Mutating a minibinder against a Sphingobacterium DUF4468 domain-containing protein

Target sequence: MKNFLLICFLFFGAHSGLEAQNTTLNKQQTIAYINKLYKIAYRYKETKIDTVTVDGKVLTVFLSTGQHYRSDLSKSEPLAVARVKSGYQIRYKSAASTEEILWAIQTEDDAKRLQKALQHLIGILKTEKKTDPFES

Starting binder sequence: DPLKNLKGLSKKEILRRVAIAQREFLKEGISPKEASRRISDAVVDLPNVSGYRVMLVILDVLN

Predicted structure:
């Protein structure tokens, strides 16, 4: 018995148009965009991005090796794109410390798109209300 | 414990401690996910080292 499954790449083809025209994405849509683009844009040795998650104000990048790292998104510093030998990075702009959030991005265009998406996500996270605003 | 008392140490010393910890976790048979969690918890709020740099050290140990 032969089974032909649906070709789902049509559902993904519209994301580039959406990203180019609209910056009002909600939290989950923004995380999904970052996840999709970073998986494609990332290149470092034989490693691949498994997934990117956000819990509270902490972004976690999971690697195909089973390793992960975390980045704190609660800082008020603006993000910047930086070029290094291994490609492009997105990091906090402040000189107080270096904190690379995403790295090994192959092109400047993808890095700028990821930087804007991350900045949008940080803006969303800053405006999220606490469960109890009177908690000390 | 190589991940204890990391605040105030230089970036070089923190990364050296991370390499030691990762090698110990391999010897003990700690899973990659659990090893990453322990190292990440120890370093995530340190001002002079990023998760990216820590992860590069971990990948070097694994290779």
């Amino acid at each position: 018995m032969k089974n032909f499954l649906l070709i789902c790449f049509l559902f993904f083809g519209a994301h580039s148009g959406l990203e180019a025209q609209n910056t009002t994405l909600n939290k989950q849509q923004t995380i999904a965009y970052i996840n999709k683009l970073y998986k494609i844009a990332y290149r470092y040795k034989e490693t691949k991005i498994d997934t990117v998650t956000v819990d509270g104000k902490v972004l976690t990048v999971f690697l195909s090796t089973g390793q992960h790292y975390r980045s704190d998104l609660s800082k008020s510093e603006p993000l910047a794109v930086a070029r290094v030998k291994s490609g492009y990075q997105i990091r906090y702009k402040s000189a107080a410390s270096t904190e690379e959030i995403l790295w090994a991005i192959q092109t400047e265009d993808d890095a700028k798109r990821l930087q804007k998406a991350l900045q949008h996500l940080i803006g969303i996270l800053k405006t999220e209300k606490k469960t109890d605003p009177f908690e000390s | 414990d190589p991940l204890k008392n990391l605040k105030g140490l230089s970036k070089k010393e923190i990364l050296r401690r991370v390499a030691i910890a990762q090698r110990e976790f391999l010897k003990e048979g700690i899973s990659p996910k659990e090893a990453s969690r322990r190292i990440s918890d120890a370093v995530v709020d340190l001002p002079n080292v990023s998760g990216y740099r820590v992860m590069l050290v971990i990948l070097d140990v694994l290779n």

All structures and effects on binding described here are inferred by computation, not measured.

1. Q: How does the binder fare with Pro32 to Ser, Ser50 to Thr and Met55 to Arg?
A: It ranks lower than the starting design, which remains the reference. There, Pro32 rests on target Gly66, Ser50 hydrogen-bonds to target Glu100, and Met55 lies against target Leu63, Tyr69 and Trp103. The variant cannot be placed reliably, perhaps because arginine brings charge into that hydrophobic patch.

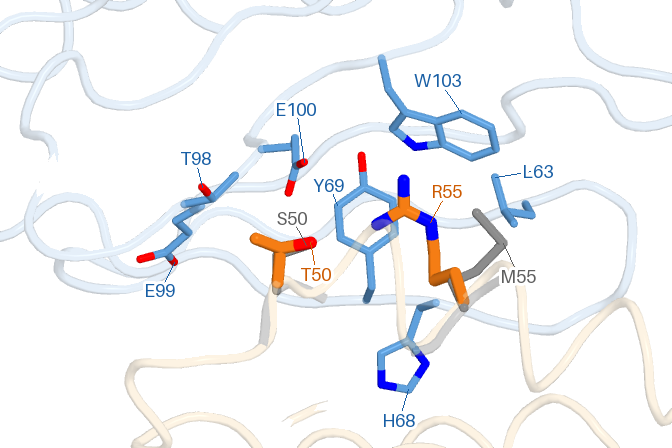
Met55 to Arg and Ser50 to Thr on the reference pose, with old side chains gray, new ones orange, and target residues, including Leu63, Tyr69, Glu100 and Trp103, blue. Only one of the repeated predictions is pictured each time, with dashes for its possible hydrogen bonds; the text goes by what most predictions agree on, which may be fewer bonds.

2. Q: What follows from binder mutations Arg53 to Lys and Leu62 to Met, both in helix 3?
A: The variant ranks higher and becomes the reference. Arg53's salt bridge to target Glu100 gives way to a glancing contact with target Thr98, and Met62 has no steady partner. Binder Asp45 gains a salt bridge to target Arg70, but the contacts at the mutated sites do not explain the improvement.

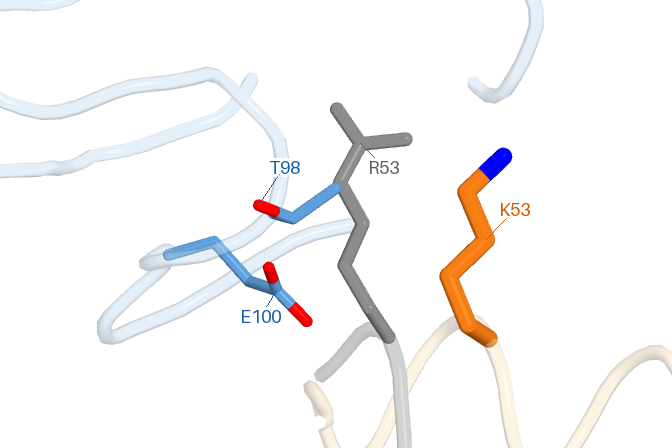
Arg53 to Lys beside target Thr98 and Glu100.

3. Q: What do Ser50 to Gly and Tyr52 to Phe do to the binder?
A: It underperforms in silico. In the reference, loop residue Ser50 touches target Thr98, while Tyr52 hydrogen-bonds to target Ser86 and leans on target Trp103. Glycine may loosen the loop, but the variant's pose is uncertain and neither mutation is isolated.

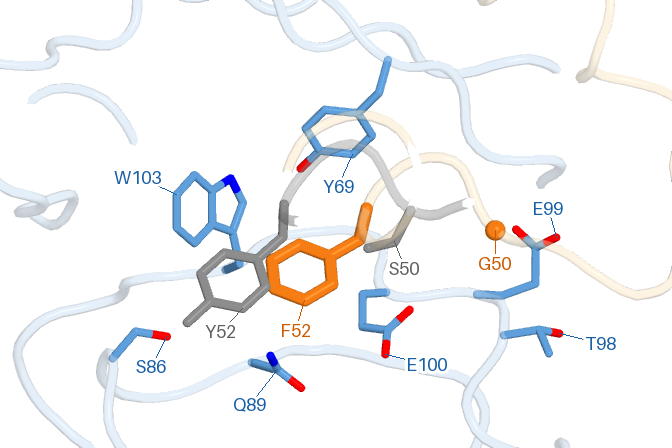
Tyr52 to Phe and Ser50 to Gly near target Ser86, Thr98, Glu100 and Trp103.

4. Q: How does the binder rank with Ser40 to Glu, Asp45 to Ser and Lys53 to Ser?
A: It ranks lower, with no dependable pose. Ser40, in helix 2, otherwise hydrogen-bonds to the backbone of target His68, which a long, charged glutamate may be unable to do. The variant also lacks the Asp45 charge that pairs with target Arg70, whereas Lys53 has little contact to lose.

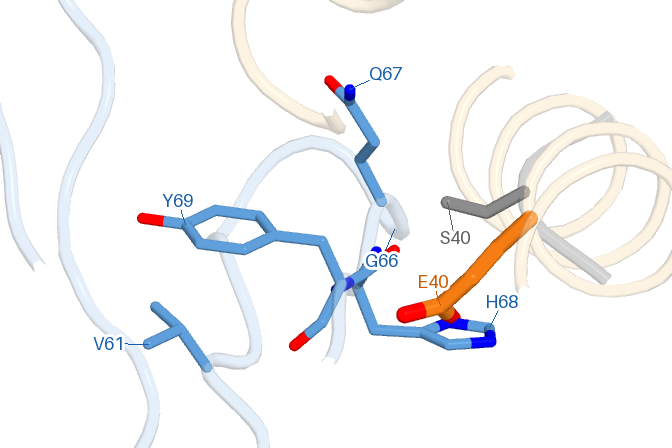
Ser40 to Glu on the reference pose, near target Gln67, His68 and Tyr69.

5. Q: What happens when the binder's helix 2 takes Lys33 to Phe, Ser40 to Val and Asp41 to Glu?
A: This is expected to be a far weaker binder. In the reference, Lys33 lies against target Thr65 and Gly66, and both Ser40 and Asp41 hydrogen-bond to target His68. The new contacts are uncertain, but valine's lack of a hydroxyl is one plausible cause.

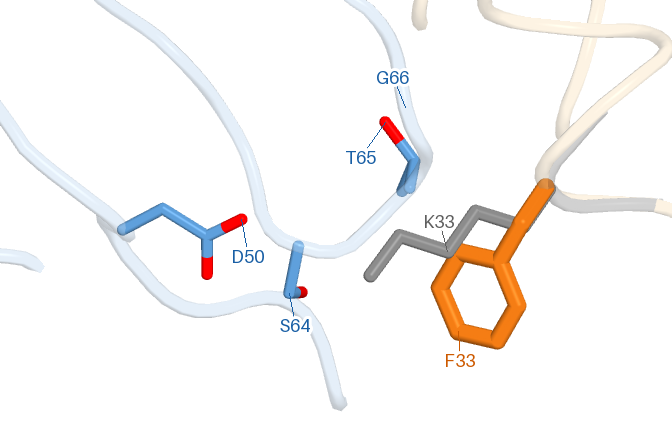
Lys33 to Phe on the reference pose, near target Ser64, Thr65 and Gly66.

6. Q: How do binder mutations Arg37 to Asn and Ser40 to Thr compare with the reference?
A: The variant ranks far lower and has no clear placement. Arg37 only grazes target Gly66 and His68, while Ser40 sits against target Gln67 and His68. Threonine keeps a hydroxyl, but its extra methyl may fit poorly against that strand; Asn37 could also contribute.

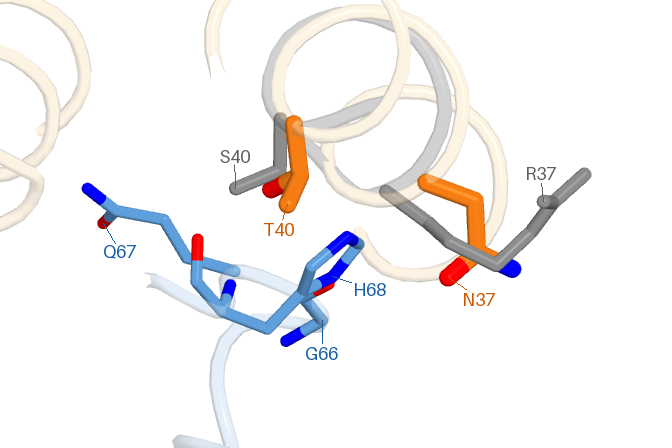
Ser40 to Thr and Arg37 to Asn on the reference pose, beside target Gly66, Gln67 and His68.

7. Q: What is predicted for Pro32 to Phe with Val54 to Ser in the binder?
A: A far lower rank, without a trustworthy pose. Pro32 merely brushes target Thr65, as Val54 does target Gln67, so lost contacts explain little. The mutations may instead disturb the binder's own helices.

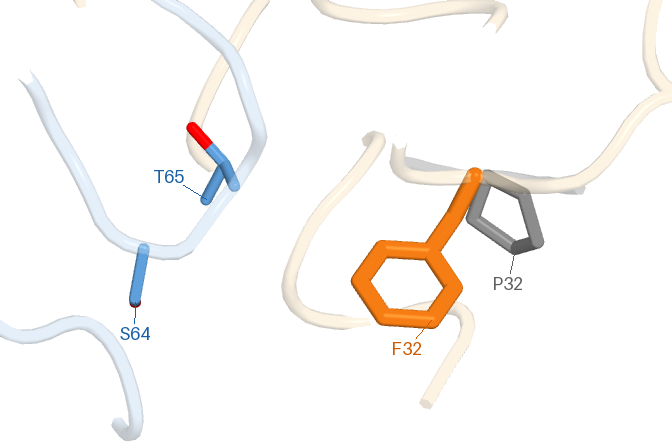
Pro32 to Phe on the reference pose, near target Ser64 and Thr65.

8. Q: How does the binder respond to Gln22 to Met, Asp41 to Asn and Tyr52 to Phe?
A: It is expected to be a far stronger binder, and all three mutations enter the reference. Phe52 gives up tyrosine's hydrogen bond to target Ser86 but adds contact with target Tyr44 while keeping Trp103, an aromatic setting that may suit it. Asn41 preserves the hydrogen bond to target His68, and position 22, in helix 1, has no steady target contact before or after. Phe52 also appears in the lower-ranking variant 3, so it cannot simply take the credit.

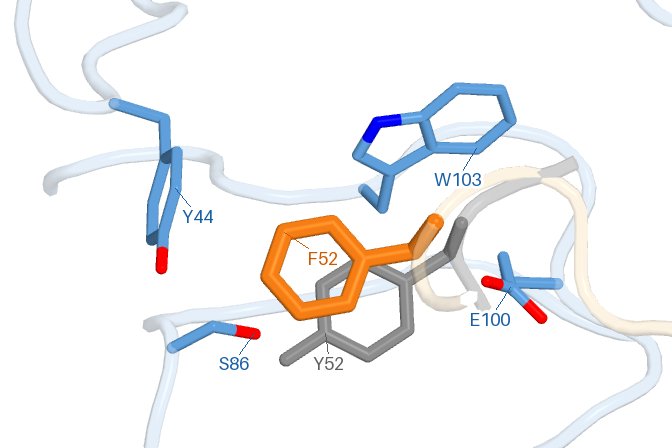
Tyr52 to Phe among target Tyr44, Ser86, Glu100 and Trp103.

9. Q: What comes of binder mutations Lys33 to Glu, Ser40 to Asp and Met55 to Glu?
A: The variant underperforms greatly in silico, and its pose is unresolved. Acids replace Lys33 beside target Gly66, Ser40 at the target His68 backbone, and Met55 against target Tyr44, Thr47 and Gln67. Burying charge at these sites is probably costly.

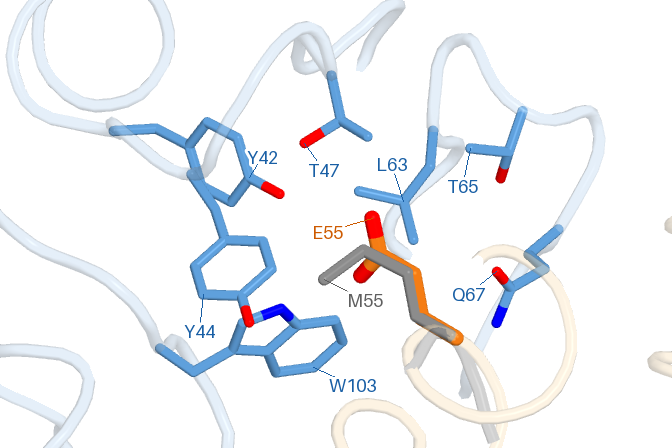
Met55 to Glu on the reference pose, near target Tyr44, Thr47, Gln67 and Trp103.

10. Q: Where do Arg37 to Trp and Ile58 to Thr leave the binder?
A: It outperforms the reference in silico and replaces it. Where Arg37 hardly reaches the target, Trp37 lies against target Phe62 and His68, plausibly a good surface for a broad ring. Position 58 trades packing against target Gln67 for a hydrogen bond to it from the binder backbone. The pose also shifts, with binder Ser36 gaining hydrogen bonds to target His68, so the benefit may be shared.

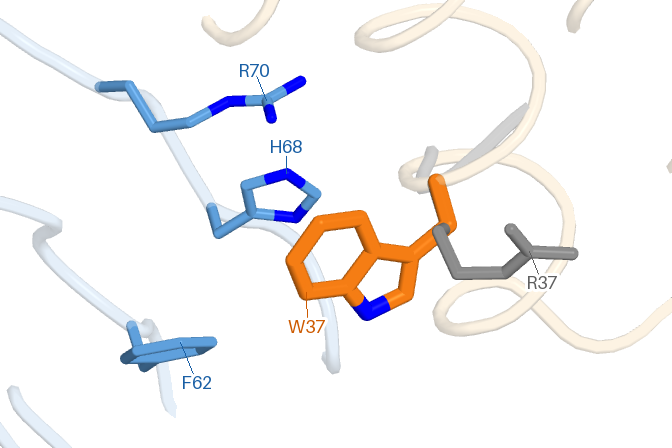
Arg37 to Trp near target Phe62, His68 and Arg70, with the earlier binder laid onto the variant's pose.

11. Q: What is the effect of Ser40 to Asn and Asn41 to Lys in the binder?
A: The variant ranks far lower. In the reference, both positions hydrogen-bond to target Arg70. Asn40 bonds only to target His68, Lys41 finds no steady partner, and binder Trp37 loses target Phe62. Repulsion between lysine and target Arg70 may contribute.

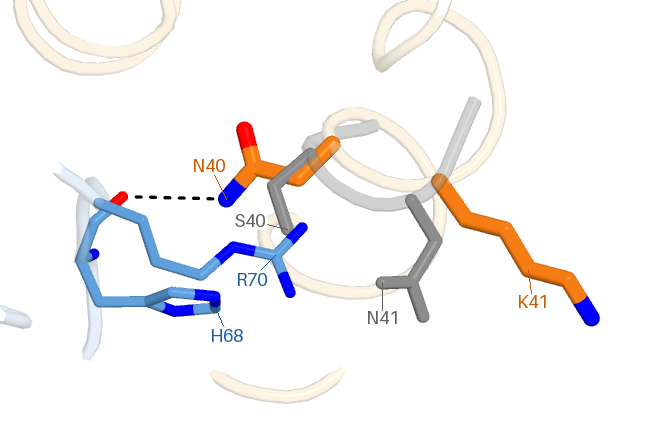
Ser40 to Asn and Asn41 to Lys beside target His68 and Arg70.

12. Q: How does the binder fare with Ser36 to Glu and Lys53 to Leu?
A: A much weaker binder is expected, and no reliable pose emerges. In the reference, Ser36 hydrogen-bonds to the backbone and side chain of target His68, and Lys53 now forms a salt bridge with target Glu100. Glutamate may crowd the first site, and leucine cannot supply the charge for the second.

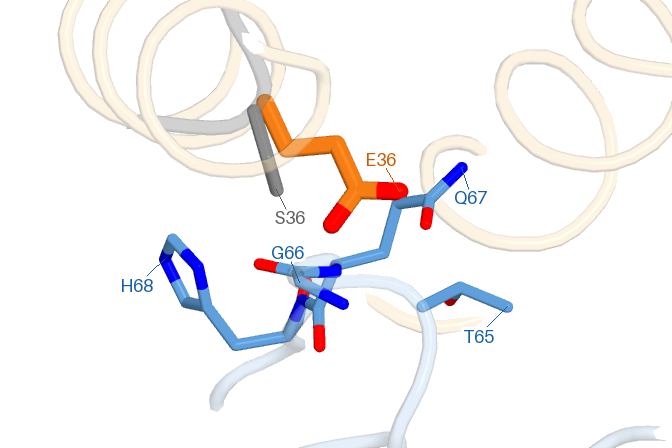
Ser36 to Glu on the reference pose, near target Thr65, Gly66, Gln67 and His68.

13. Q: What about Phe52 to Asn and Asp60 to Trp in the binder's helix 3?
A: The variant ranks far lower, with uncertain placement. Phe52 contacts target Tyr69, Glu100 and Trp103, a surface that small, polar asparagine probably covers poorly. Asp60 only skims target Tyr44, and tryptophan's part is unclear.

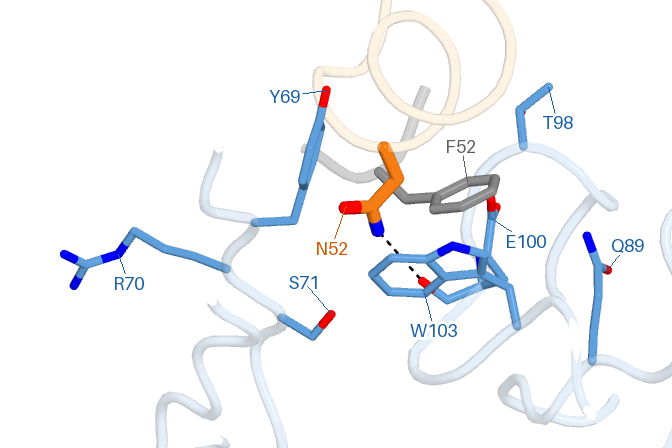
Phe52 to Asn near target Tyr69, Glu100 and Trp103.

14. Q: What do Ser40 to Gly and Phe52 to Leu mean for the binder?
A: It underperforms by a wide margin in silico and cannot be positioned with confidence. Glycine lacks the hydroxyl that Ser40 offers target His68 and Arg70, suggesting that smallness is not enough. Leucine stays hydrophobic but presents no ring to target Tyr69 and Trp103. Either loss could matter.

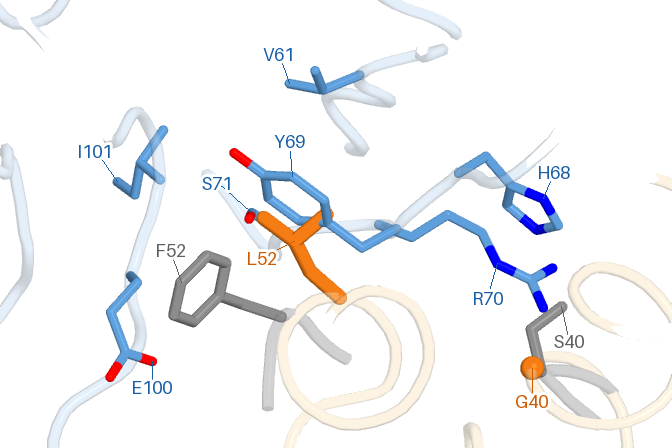
Phe52 to Leu and Ser40 to Gly on the reference pose, near target His68, Tyr69, Arg70 and Glu100.

15. Q: How does the binder rank with Asn41 to Thr and Lys53 to Arg?
A: It ranks lower. Arg53 keeps the salt bridge to target Glu100, though without lysine's packing. Thr41 has no steady contact, and target Arg70 loses its hydrogen bonds to binder positions 40 and 41, which may explain the drop.

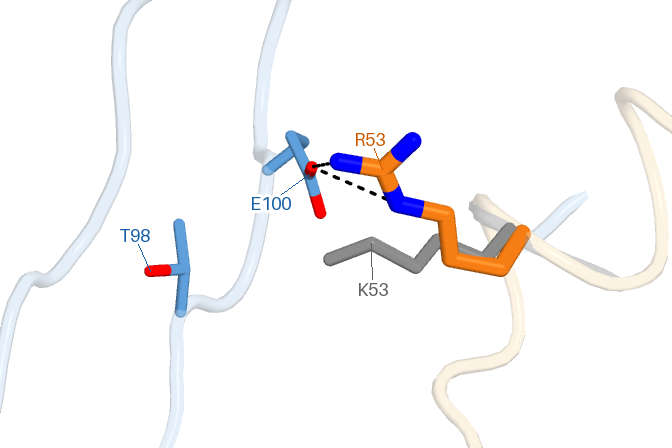
Lys53 to Arg beside target Thr98 and Glu100.

16. Q: What is predicted for binder mutations Phe52 to Asp and Leu59 to Phe?
A: The variant is expected to be a far weaker binder, and its contacts cannot be assigned. Aspartate would replace a ring with negative charge near target Glu100. Phenylalanine may fit poorly where Leu59 nestles among target Tyr44, Thr65 and Trp103.

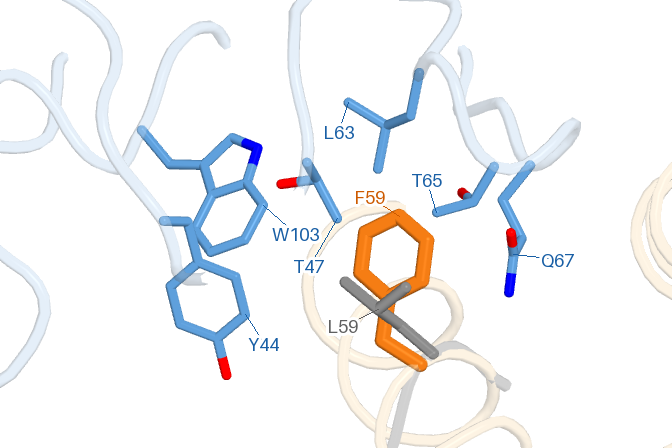
Leu59 to Phe on the reference pose, near target Tyr44, Leu63, Thr65 and Trp103.

17. Q: What follows from Leu59 to Ile and Asn63 to Phe near the binder's C-terminus?
A: The variant ranks far lower. Ile59 still meets target Tyr44 and Trp103, and Phe63 spreads over target Lys45, Glu46, Thr47 and Thr65, where Asn63 makes scant contact. However, binder Ser40 and Asn41 each lose a hydrogen bond to target Arg70, so the added packing may come at helix 2's expense.

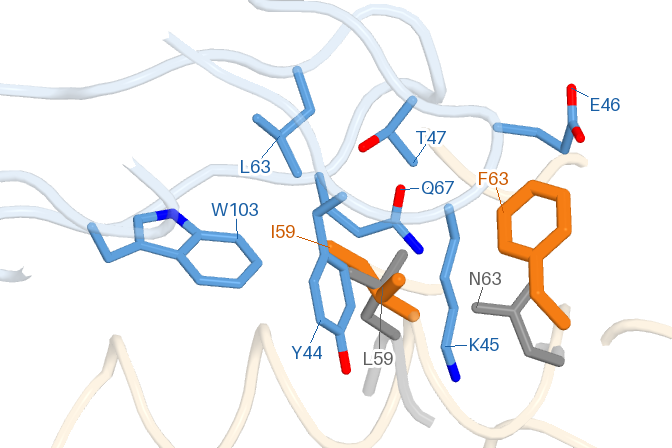
Leu59 to Ile and Asn63 to Phe near target Tyr44, Lys45, Glu46, Thr47 and Trp103.

18. Q: How does the binder respond to Trp37 to Arg, Phe52 to Met and Thr58 to Ile?
A: It underperforms heavily in silico. With variant 10's mutations reversed, the pose shifts: Arg37 misses target Phe62, Ile58 only grazes target Gln67, and binder Ser36 loses its hydrogen bonds to target His68. Met52 touches target Tyr44, Ser86 and Trp103, but its share of the result cannot be separated.

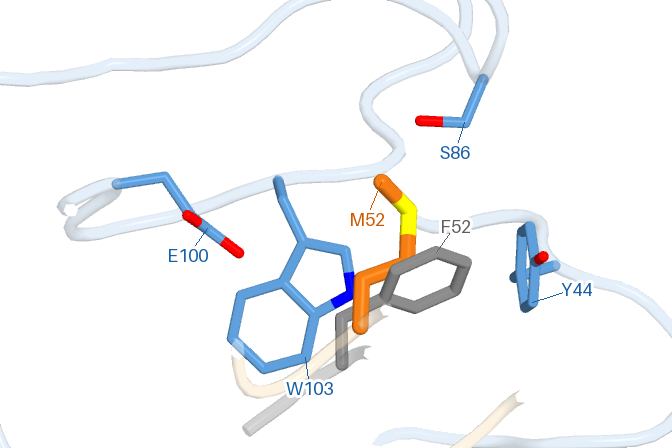
Phe52 to Met near target Tyr44, Ser86, Glu100 and Trp103, with the earlier binder laid onto the variant's pose.

19. Q: What happens with Met22 to Asn and Lys33 to Leu in the binder?
A: The variant ranks far lower and lacks a convincing pose. Met22 just brushes target Gln67, and Lys33 rests on target Gly66. These modest contacts do not explain so large a drop.

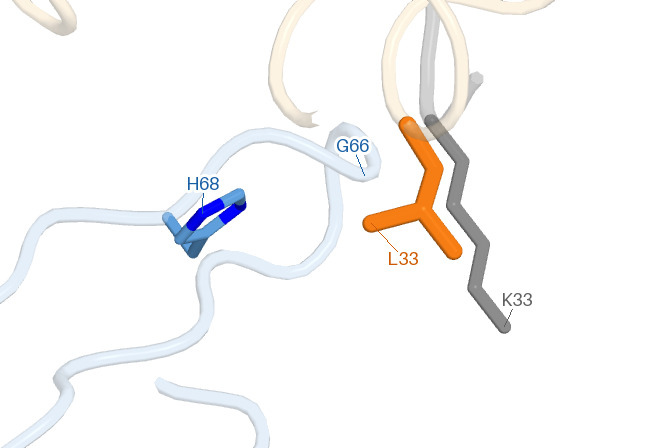
Lys33 to Leu on the reference pose, beside target Gly66 and His68.

The best design overall is variant 10, which is expected to be a far stronger binder than the start and has a confidently predicted interface. It carries Gln22 to Met, Arg37 to Trp, Asp41 to Asn, Tyr52 to Phe, Arg53 to Lys, Ile58 to Thr and Leu62 to Met.

Final binder sequence: DPLKNLKGLSKKEILRRVAIAMREFLKEGISPKEASWRISNAVVDLPNVSGFKVMLVTLDVMN

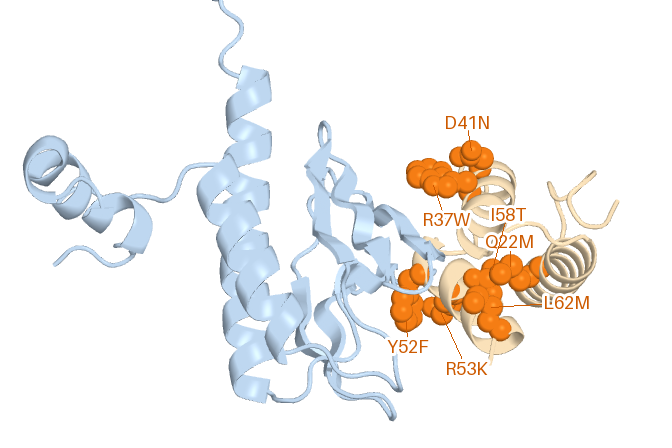
The whole final complex, with the target pale blue, the binder pale orange, and side chains that differ from the start as orange spheres.

Because every variant combines mutations, preferences at single positions remain inferences. On the binder's helix 2, the predictions favor small hydroxyl side chains, Ser36 and Ser40, against the target strand bearing His68. They also favor a neutral amide, Asn41, toward target Arg70, and a broad aromatic, Trp37, over target Phe62 and His68.

On the binder's helix 3, they favor aromatic Phe52 and hydrophobic Met55, Leu56 and Leu59 around target Trp103 and nearby Tyr44, Leu63 and Tyr69. Target Glu100 is met by the binder's positive Lys53 and a hydrogen bond from its loop residue Ser50. The predictions argue against replacing binder Ser40, putting charge at 36, 52 or 55, removing the ring at 52, or gaining peripheral packing while losing the hydrogen bonds to target Arg70.